# A minibinder against a Hoeflea response regulator receiver domain

The target was a response regulator receiver domain protein from Hoeflea.

Target sequence: MLNLLLIDDDPNQHKILSCFLRKKYGADADFTSALDLDEALAHLAGQSFDVIFLDNRLPPYSDFTETIGGIVDISPDSDIYLISADRDKVSLNLCKSHGIVEMIDKFELREAVSEGLLG

Starting binder, 89 residues: SMTLADLTRRVNRLGRNEPLTDAFEDKVADLAREKYAGFGVEVRVRVYFLPRDPDDEDELQVVIQLIPLPGGTKDPSQVPKSIAIPLNQ

Here is the predicted structure of the unmutated complex.
């Protein structure tokens, strides 16, 4: 069972990812949604996740550097991926210094998962 | 100026009249660029097979992503992150 958390304020991104995960993994993946940081922290307090997808722009915060610390502190065993639109890319070194495994283009997330990002 | 209802109607007219290919997505992007001209956004478009609500059956939808350009978005409260338009009207 692969437990996933998506942290993104855009409901359409949750529909896209959840629909794709259902098609690829069926009952072997469990998908949880958080539309803001408070919801994400509440979920993280109640269960562990294998994978966390964090959107770079999560209102009211400017970028992931303002949100990542609280997430990492409560999720030491999770692989955290930064999801960014093409124009919002940040340096890989900055991501890794904050404990992020990889930065992924939001529009190529389906392709990345199809090619084995999550196994 | 183009309303969201106008955009939806024009996108559905396109979808009834041509295959849902990259060319269709490009035309939808042009319509979205027309609506959001001057707001400081880039547009990306893709067709998905998605439910309207979590428990609904999947249907064809075009999703229009509105991405801030460098320098930021003018009047960001008027610019959604994305628009999803079902193609089965």
């Amino acid at each position: 069972m692969l437990n996933l958390l998506l942290i993104d304020d855009d409901p359409n991104q949750h529909k896209i990812l959840s629909c794709f995960l259902r098609k690829k993994y069926g009952a072997d993946a469990d998908f949880t949604s958080a539309l803001d940081l408070d919801e994400a922290l509440a979920h993280l307090a109640g269960q562990s996740f294998d994978v966390i997808f964090l959107d770079n722009r999560l209102p009211p915060y400017s970028d992931f550097t303002e949100t990542i610390g609280g997430i990492v502190d409560i999720s030491p065993d999770s692989d955290i991926y930064l999801i960014s639109a093409d124009r919002d890319k940040v340096s890989l070194n900055l991501c890794k210094s904050h404990g992020i495994v990889e930065m992924i283009d939001k529009f190529e997330l389906r392709e990345a998962v199809s090619e084995g990002l999550l196994g | 100026s183009m309303t969201l209802a106008d955009l939806t109607r024009r996108v559905n007219r396109l979808g009834r009249n041509e295959p849902l290919t990259d060319a269709f997505e490009d035309k939808v992007a042009d319509l979205a660029r027309e609506k959001y001209a001057g707001f400081g956004v880039e547009v990306r478009v893709r067709v998905y097979f998605l439910p309207r609500d979590p428990d609904d059956e999947d249907e064809l939808q075009v999703v229009i992503q509105l991405i801030p350009l460098p320098g930021g978005t003018k009047d960001p409260s008027q610019v959604p992150k994305s628009i999803a338009i079902p193609l089965n009207q």

The site combined a hydrophobic patch, formed by target I16, C19 and F107, with an acidic cluster around target D9, D10 and D55. The binder laid its first two strands across the patch, while a loop and the third strand reached the cluster and target N12.

Every structure and binding outcome described here was predicted by computer rather than measured. Each trial applied one or more swaps to the best binder so far, called the parent sequence, and was compared with it. Residues belong to the binder unless marked as the target's.

## The strands and their margins

Trial 1 made the swap A84->S in the third strand, where the alanine only grazed target N12. Predicted affinity was essentially unchanged, and the swap was dropped. The serine made the same glancing contact, so its hydroxyl apparently found no useful partner.

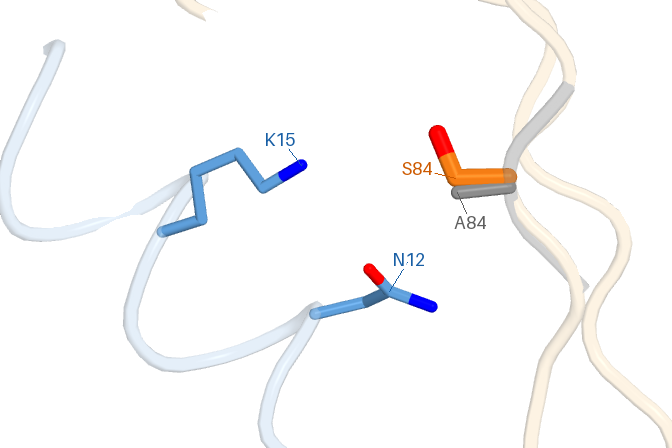
A84->S beside target N12 and K15, with the old side chain in gray, the new one in orange and the target's residues in blue. Dashes in these pictures mark polar contacts in a single prediction; some don't hold up in repeat predictions, and the text doesn't count them.

Trial 2 introduced E42->Q at a loop glutamate that lay just within reach of target R87. Predicted affinity rose, and this variant became the parent sequence. Q42 had no lasting contact with the target. Elsewhere, V63 and S82 settled against target N12 and Q65 against target I16, while F49 and D58 lost their bonds to target K23. Removing the charge may have shifted the binder's seating, but the contacts at position 42 did not explain the gain.

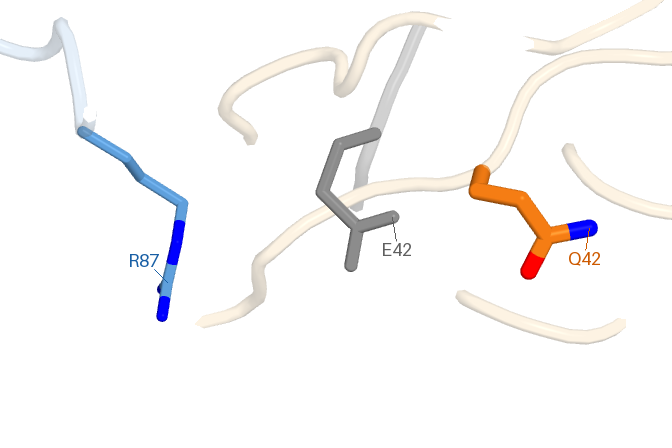
E42->Q shown with target R87.

Trial 3 combined K35->F + Y48->L + Q65->L. K35, in the second helix, had no regular partner on the target. Y48, in the first strand, rested on target I16 and R110, and Q65, in the second, hydrogen-bonded to target Q13 while lying against target I16 and F107. The variant was predicted to bind worse and was discarded. Both leucines kept the hydrophobic contacts, but those with target R110 and Q13 disappeared, and V63 left target I16. The tyrosine's reach or the glutamine's amide may have been missed, although the trial could not separate the swaps.

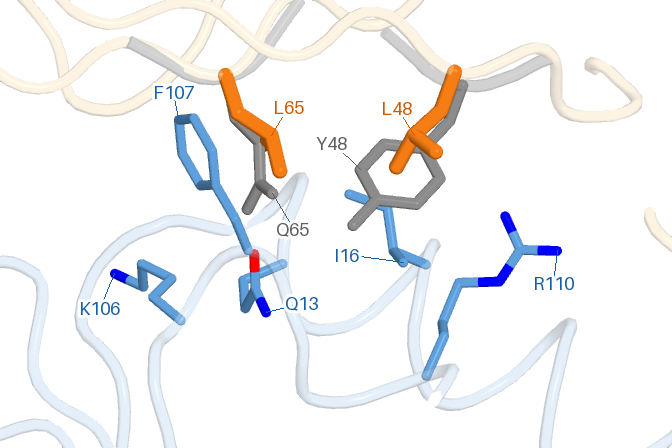
Q65->L and Y48->L among target Q13, I16, F107 and R110.

In trial 4 the swaps were R52->D + V63->F + I83->L. The loop residue R52 made no persistent contact, V63 in the second strand touched target N12 and I16, and I83 in the third brushed target N12. Predicted affinity increased, and all three swaps entered the parent sequence. D52 formed a salt bridge with target K15, and F63 reached the same lysine while keeping the valine's contacts. L83 remained peripheral. In addition, Y48 met target F20, P54 met target S18, and R44 hydrogen-bonded to the backbone of target A85. A lysine offers both a charged tip and a hydrocarbon stem, so an acid and an aromatic ring plausibly suited it, though no single swap could be credited.

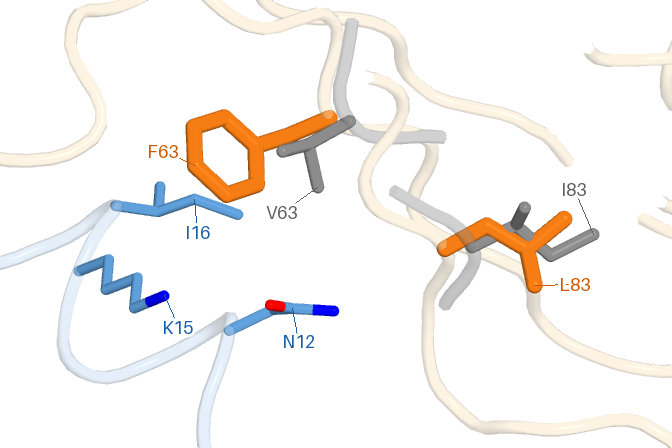
V63->F and I83->L beside target N12, K15 and I16.

Trial 5 tested I67->F at a second-strand position that sat against target A85 and F107. Predicted affinity held level, so I67 stayed. The ring kept those contacts and extended to target R57 and D86, while P54 lost touch with target S18. Extra hydrophobic surface probably offered little beside these charged residues.

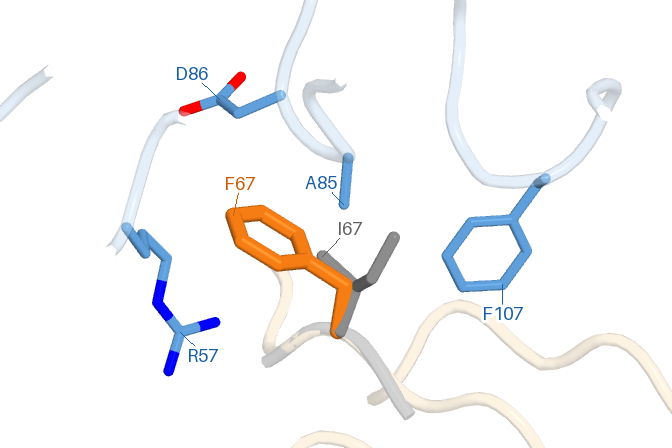
I67->F with target R57, A85, D86 and F107.

## Charged and polar positions around the patch

Trial 6 reversed a charge in the second helix with E25->K, at a residue with no stable target contact. Predicted affinity fell sharply, and the swap was rejected. K25 did not engage the target either, yet R44 lost its hydrogen bond to target A85 and Y48 left target F20. The contacts did not account for so large a fall, and an effect on the binder's fold or charge balance remained only a possibility.

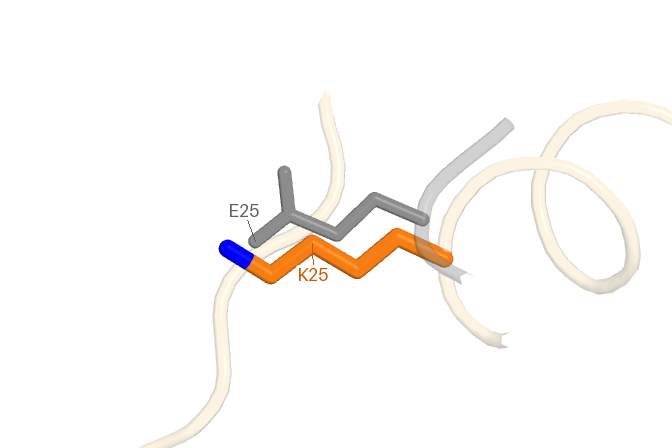
E25->K, with no target residue near enough to be drawn.

Trial 7 made the swap R44->K in the first strand. The arginine bonded to the backbone of target A85, formed a salt bridge with target D105 and leaned on target F107. The variant was predicted to bind about as well as the parent sequence, which was retained. Lysine kept only the contact with target F107, suggesting that the arginine's polar bonds added little net benefit, as often happens where water competes for them.

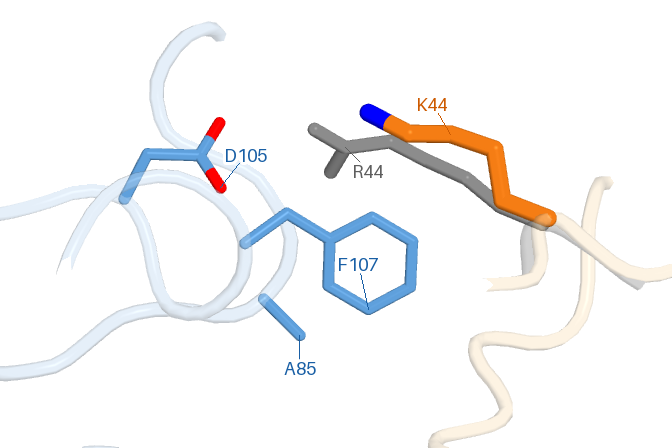
R44->K near target A85, D105 and F107.

In trial 8, D55->E lengthened a binder loop residue that formed a salt bridge with target R22. There was no appreciable change in predicted affinity, and the aspartate was kept. E55 only skimmed target R22, and P54 came away from target S18 and C19. This stretch of loop therefore seemed to carry little of the interface.

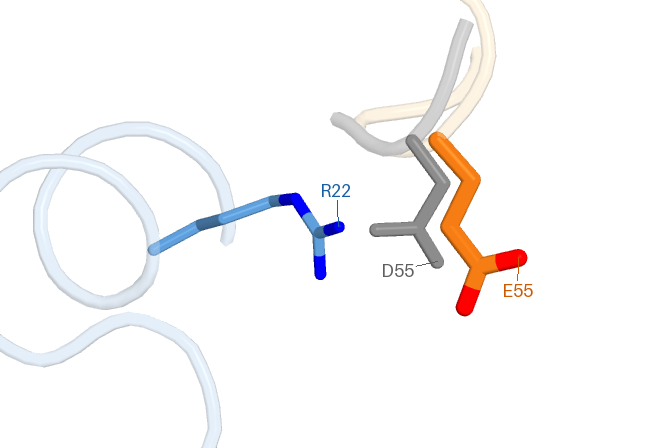
The binder's D55->E swap beside target R22.

Trial 9 placed S82->H in the third strand, where serine hydrogen-bonded to target D10 and N12. Predicted affinity was far lower, and the parent sequence stood. Histidine still bonded to target D10 but merely pressed against target N12. Farther away, P51, D52 and P54 lost packing contacts with target C19, K15 and S18, respectively. The ring was probably too large for this position and displaced the binder.

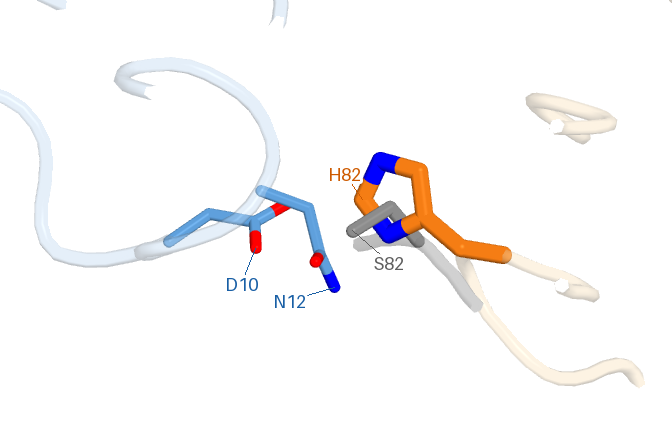
S82->H next to target D10 and N12.

## The second strand and the acidic cluster

Trial 10 joined L4->A + Q65->L + I67->F. L4, in the first helix, had no regular target contact. Q65 bonded to target Q13 and touched target I16 and F107, and I67 lay on target A85 and F107. Predicted affinity stayed about the same, and none of the swaps was adopted. L65 retained only target F107, F67 added target D86, and D58 took over the salt bridge to target K15 as D52 turned to target R110. The hydrogen bond from Q65 thus appeared dispensable, which shifted suspicion in trial 3 toward the other two swaps.

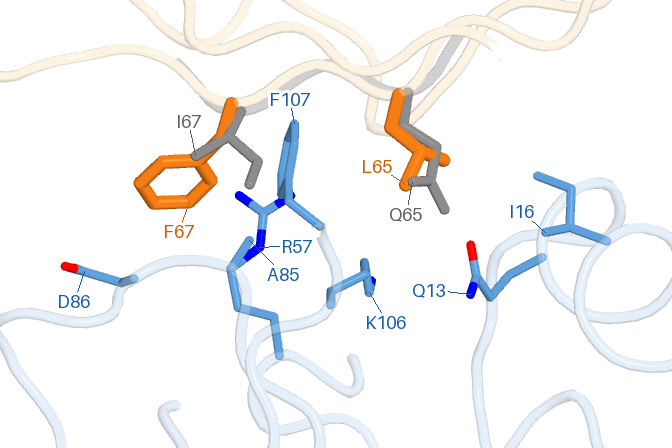
Q65->L and I67->F among target Q13, I16, A85, D86 and F107.

Trial 11 brought together R44->I + I67->V + S82->L. R44 had engaged target A85, D105 and F107, I67 had touched target A85 and F107, and S82 had bonded to target D10 and N12. Predicted affinity decreased steeply, and the variant was set aside. The binder could not be placed reliably on the target, so no new contacts could be read. Crowding by L82 would agree with trial 9, but the other swaps may also have contributed.

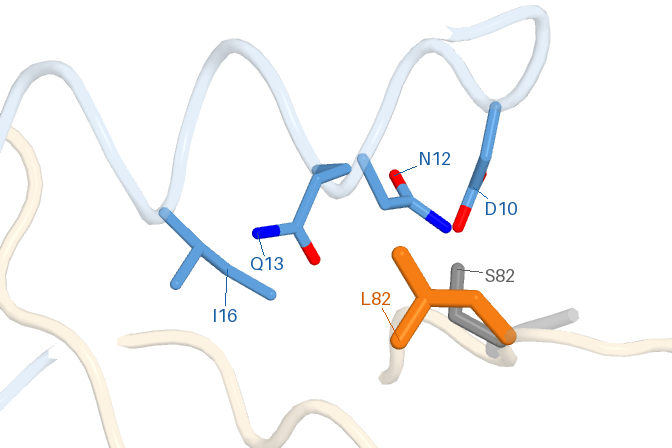
S82->L, with the variant superimposed on the parent sequence's pose, near target D10, N12, Q13 and I16.

Trial 12 consisted of P54->Y + Q65->W + K81->H. P54 rested on target S18, C19 and R22, and Q65 spanned target Q13, I16 and F107. The loop residue K81 formed salt bridges with target D8, D9 and D55 and bonded to the backbone of target R57. This variant was predicted to bind far worse and was not kept. Y54 found no lasting partner, and W65 kept the hydrophobic contacts without the hydrogen bond. H81 hydrogen-bonded to target D9 and R57 but made no salt bridges, and R44 and R46 also lost polar bonds. Histidine, shorter than lysine and mostly neutral, likely matched the acidic cluster poorly, although its effect was not isolated.

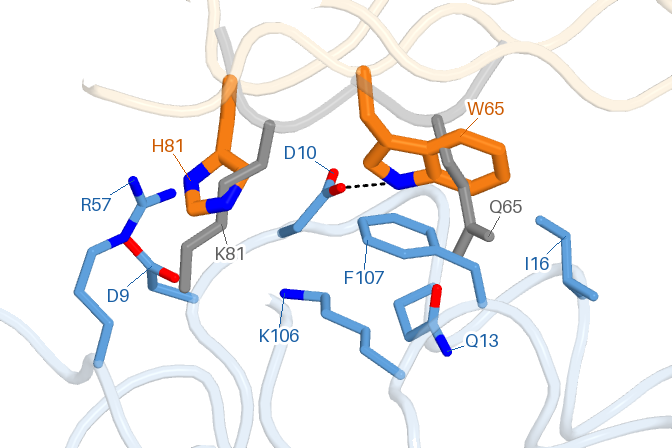
K81->H and Q65->W with target D9, D10, I16, R57 and F107.

Trial 13 applied D55->L + Q65->R + K81->A. In the parent sequence, binder D55 paired with target R22, Q65 bonded to target Q13 beside the patch, and K81 reached into the acidic cluster. A large fall in predicted affinity ruled the variant out. No dependable bound arrangement emerged, leaving only chemical inference. Alanine could not balance the target's acids, and arginine at position 65 would have brought a charge up to a hydrophobic surface.

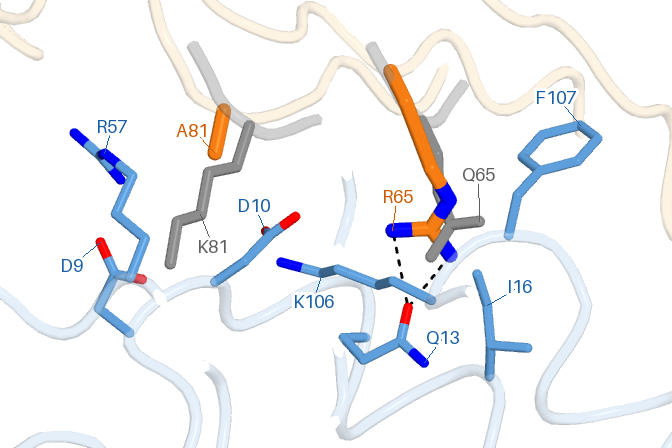
K81->A and Q65->R with target D9, D10, Q13, I16, K106 and F107.

In trial 14 the combination was V45->F + Q65->M + K81->H. V45, in the first strand, made marginal contact with target F107, while Q65 lay on the patch and K81 paired with the target's acids. Predicted affinity was lower, so the parent sequence remained. F45 was still marginal, M65 lay against target I16, K106 and F107, and H81 touched only target R57. E25 gained a salt bridge to target R110, a hint that the lysine in trial 6 might have been repelled there. The missing charge at position 81 again offered the likeliest explanation, and the smaller loss than in trial 12 suggested that the accompanying swaps mattered too.

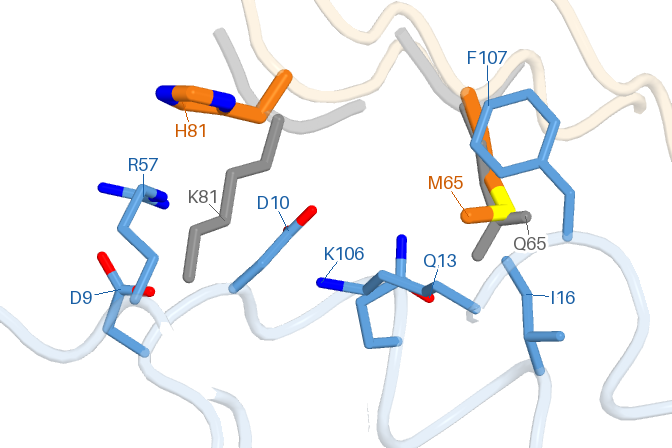
K81->H and Q65->M near target D9, D10, I16, R57, K106 and F107.

## The surface around target N12

Trial 15 made the swaps D52->E + F63->V + L83->I, the last two restoring starting residues. D52 had paired with target K15, F63 had covered target N12, K15 and I16, and L83 had grazed target N12. Predicted affinity decreased, and the swaps were discarded. E52 had no consistent contact, V63 no longer reached target K15, and Y48 left target F20. This largely mirrored trial 4 and supported the value of those swaps as a group, perhaps through fuller coverage of the target helix.

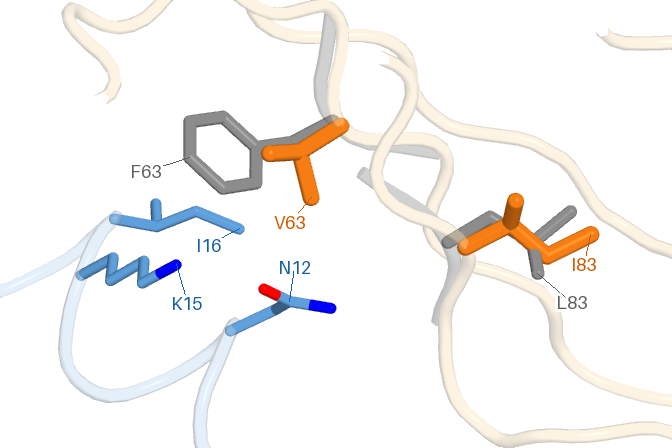
F63->V and L83->I beside target N12, K15 and I16.

Trial 16 used S82->A to remove the hydroxyl from the residue bonded to target D10 and N12. Predicted affinity barely moved, and serine was retained. Alanine hydrogen-bonded to both target residues through its backbone, while D52 exchanged target K15 for target R110. Small size therefore seemed more important at position 82 than the hydroxyl.

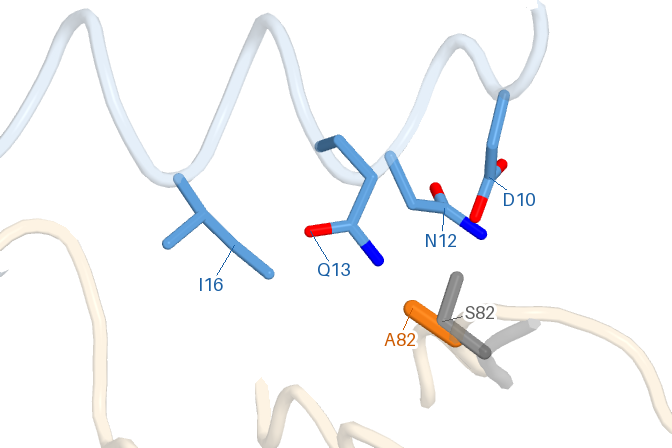
S82->A with target D10, N12, Q13 and I16.

Trial 17 changed the same serine, the partner of target D10 and N12, by the swap S82->K. The variant was predicted to bind much worse and was dropped. Its position on the target was too uncertain to assign contacts. Although a positive charge might have complemented the nearby acids, the long side chain probably prevented the backbone from approaching them, in keeping with the results for histidine, leucine and alanine.

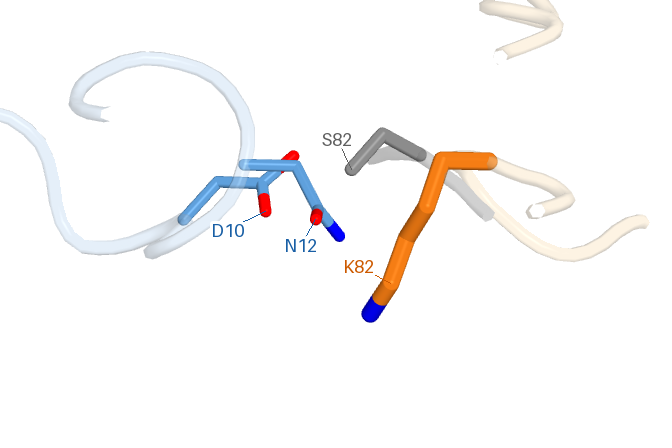
S82->K next to target D10 and N12.

Trial 18 combined Y48->L + F63->Y + K81->N. Y48 lay against target I16, F20 and R110, F63 covered target N12, K15 and I16, and K81 bridged the acidic cluster. Predicted affinity fell, leaving the parent sequence in place. L48 lost target R110, and Y63 lost target K15. N81 touched target D10 and hydrogen-bonded to target R57 but formed no salt bridges. A neutral amide was probably a poor substitute for lysine, though Y48->L had also featured in the loss in trial 3.

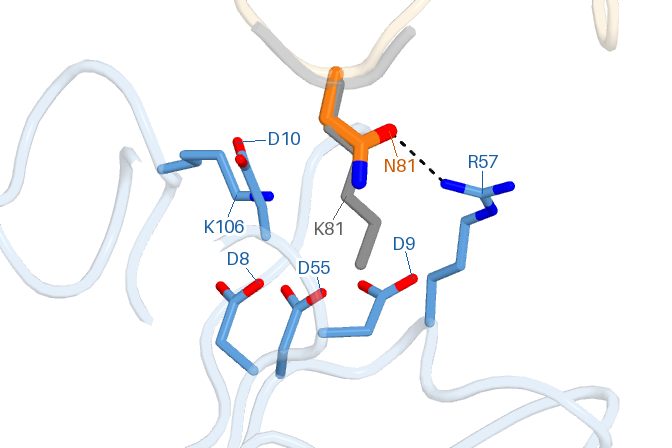
K81->N among target D8, D9, D10, D55, R57 and K106.

Trial 19 tested F63->Y alone, on the ring that covered target N12, K15 and I16. Predicted affinity was comparable to that of the parent sequence, and phenylalanine stayed. Tyrosine preserved all those contacts, so either ring appeared to fit. The loss in trial 18 was thus more likely due to position 48, position 81 or both.

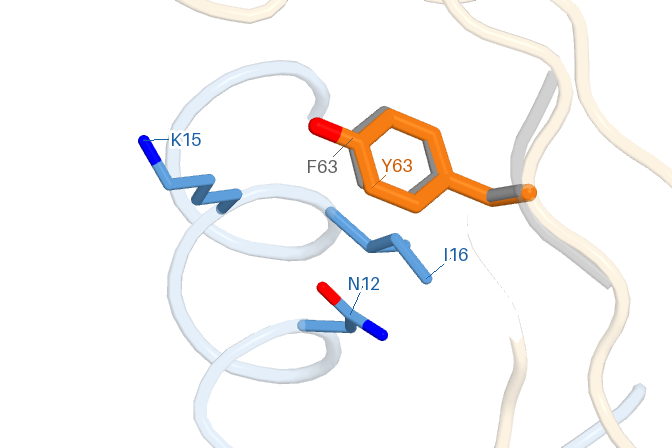
F63->Y beside target N12, K15 and I16.

## The whole interface

The best design came from trial 4 and carried E42->Q + R52->D + V63->F + I83->L. Its predicted affinity was far higher than that of the starting binder, and its interface was modelled with confidence.

Final sequence: SMTLADLTRRVNRLGRNEPLTDAFEDKVADLAREKYAGFGVQVRVRVYFLPDDPDDEDELQVFIQLIPLPGGTKDPSQVPKSLAIPLNQ

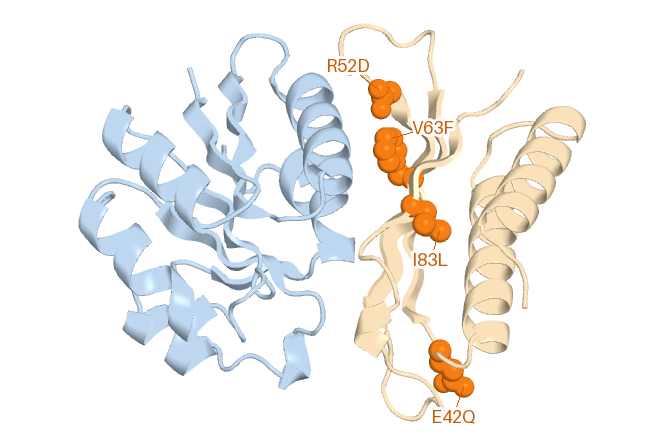
The final complex, with the target in pale blue, the binder in pale orange and the side chains that differ from the start as orange spheres.

At the acidic cluster, the predictions favored a long, positive side chain followed by a small one. K81 paired with target D8, D9 and D55, and every variant lacking it was predicted to bind worse, although it was never changed alone. Position 82 accepted serine or alanine, whereas histidine or lysine alone sharply lowered predicted affinity.

Across the patch, the predictions favored aromatic coverage of target I16 and its neighbours, with phenylalanine or tyrosine at position 63 and, less certainly, tyrosine at position 48. The benefit of F63 was seen only together with D52 and L83. Away from the main contacts, glutamine was preferred to glutamate at position 42, and glutamate strongly to lysine at position 25.

Conservative swaps at binder positions 44 and 55 and a larger ring at position 67 made little predicted difference. The changes to avoid, on these predictions, were adding bulk at position 82, removing the charge at position 81 and reversing the charge at position 25.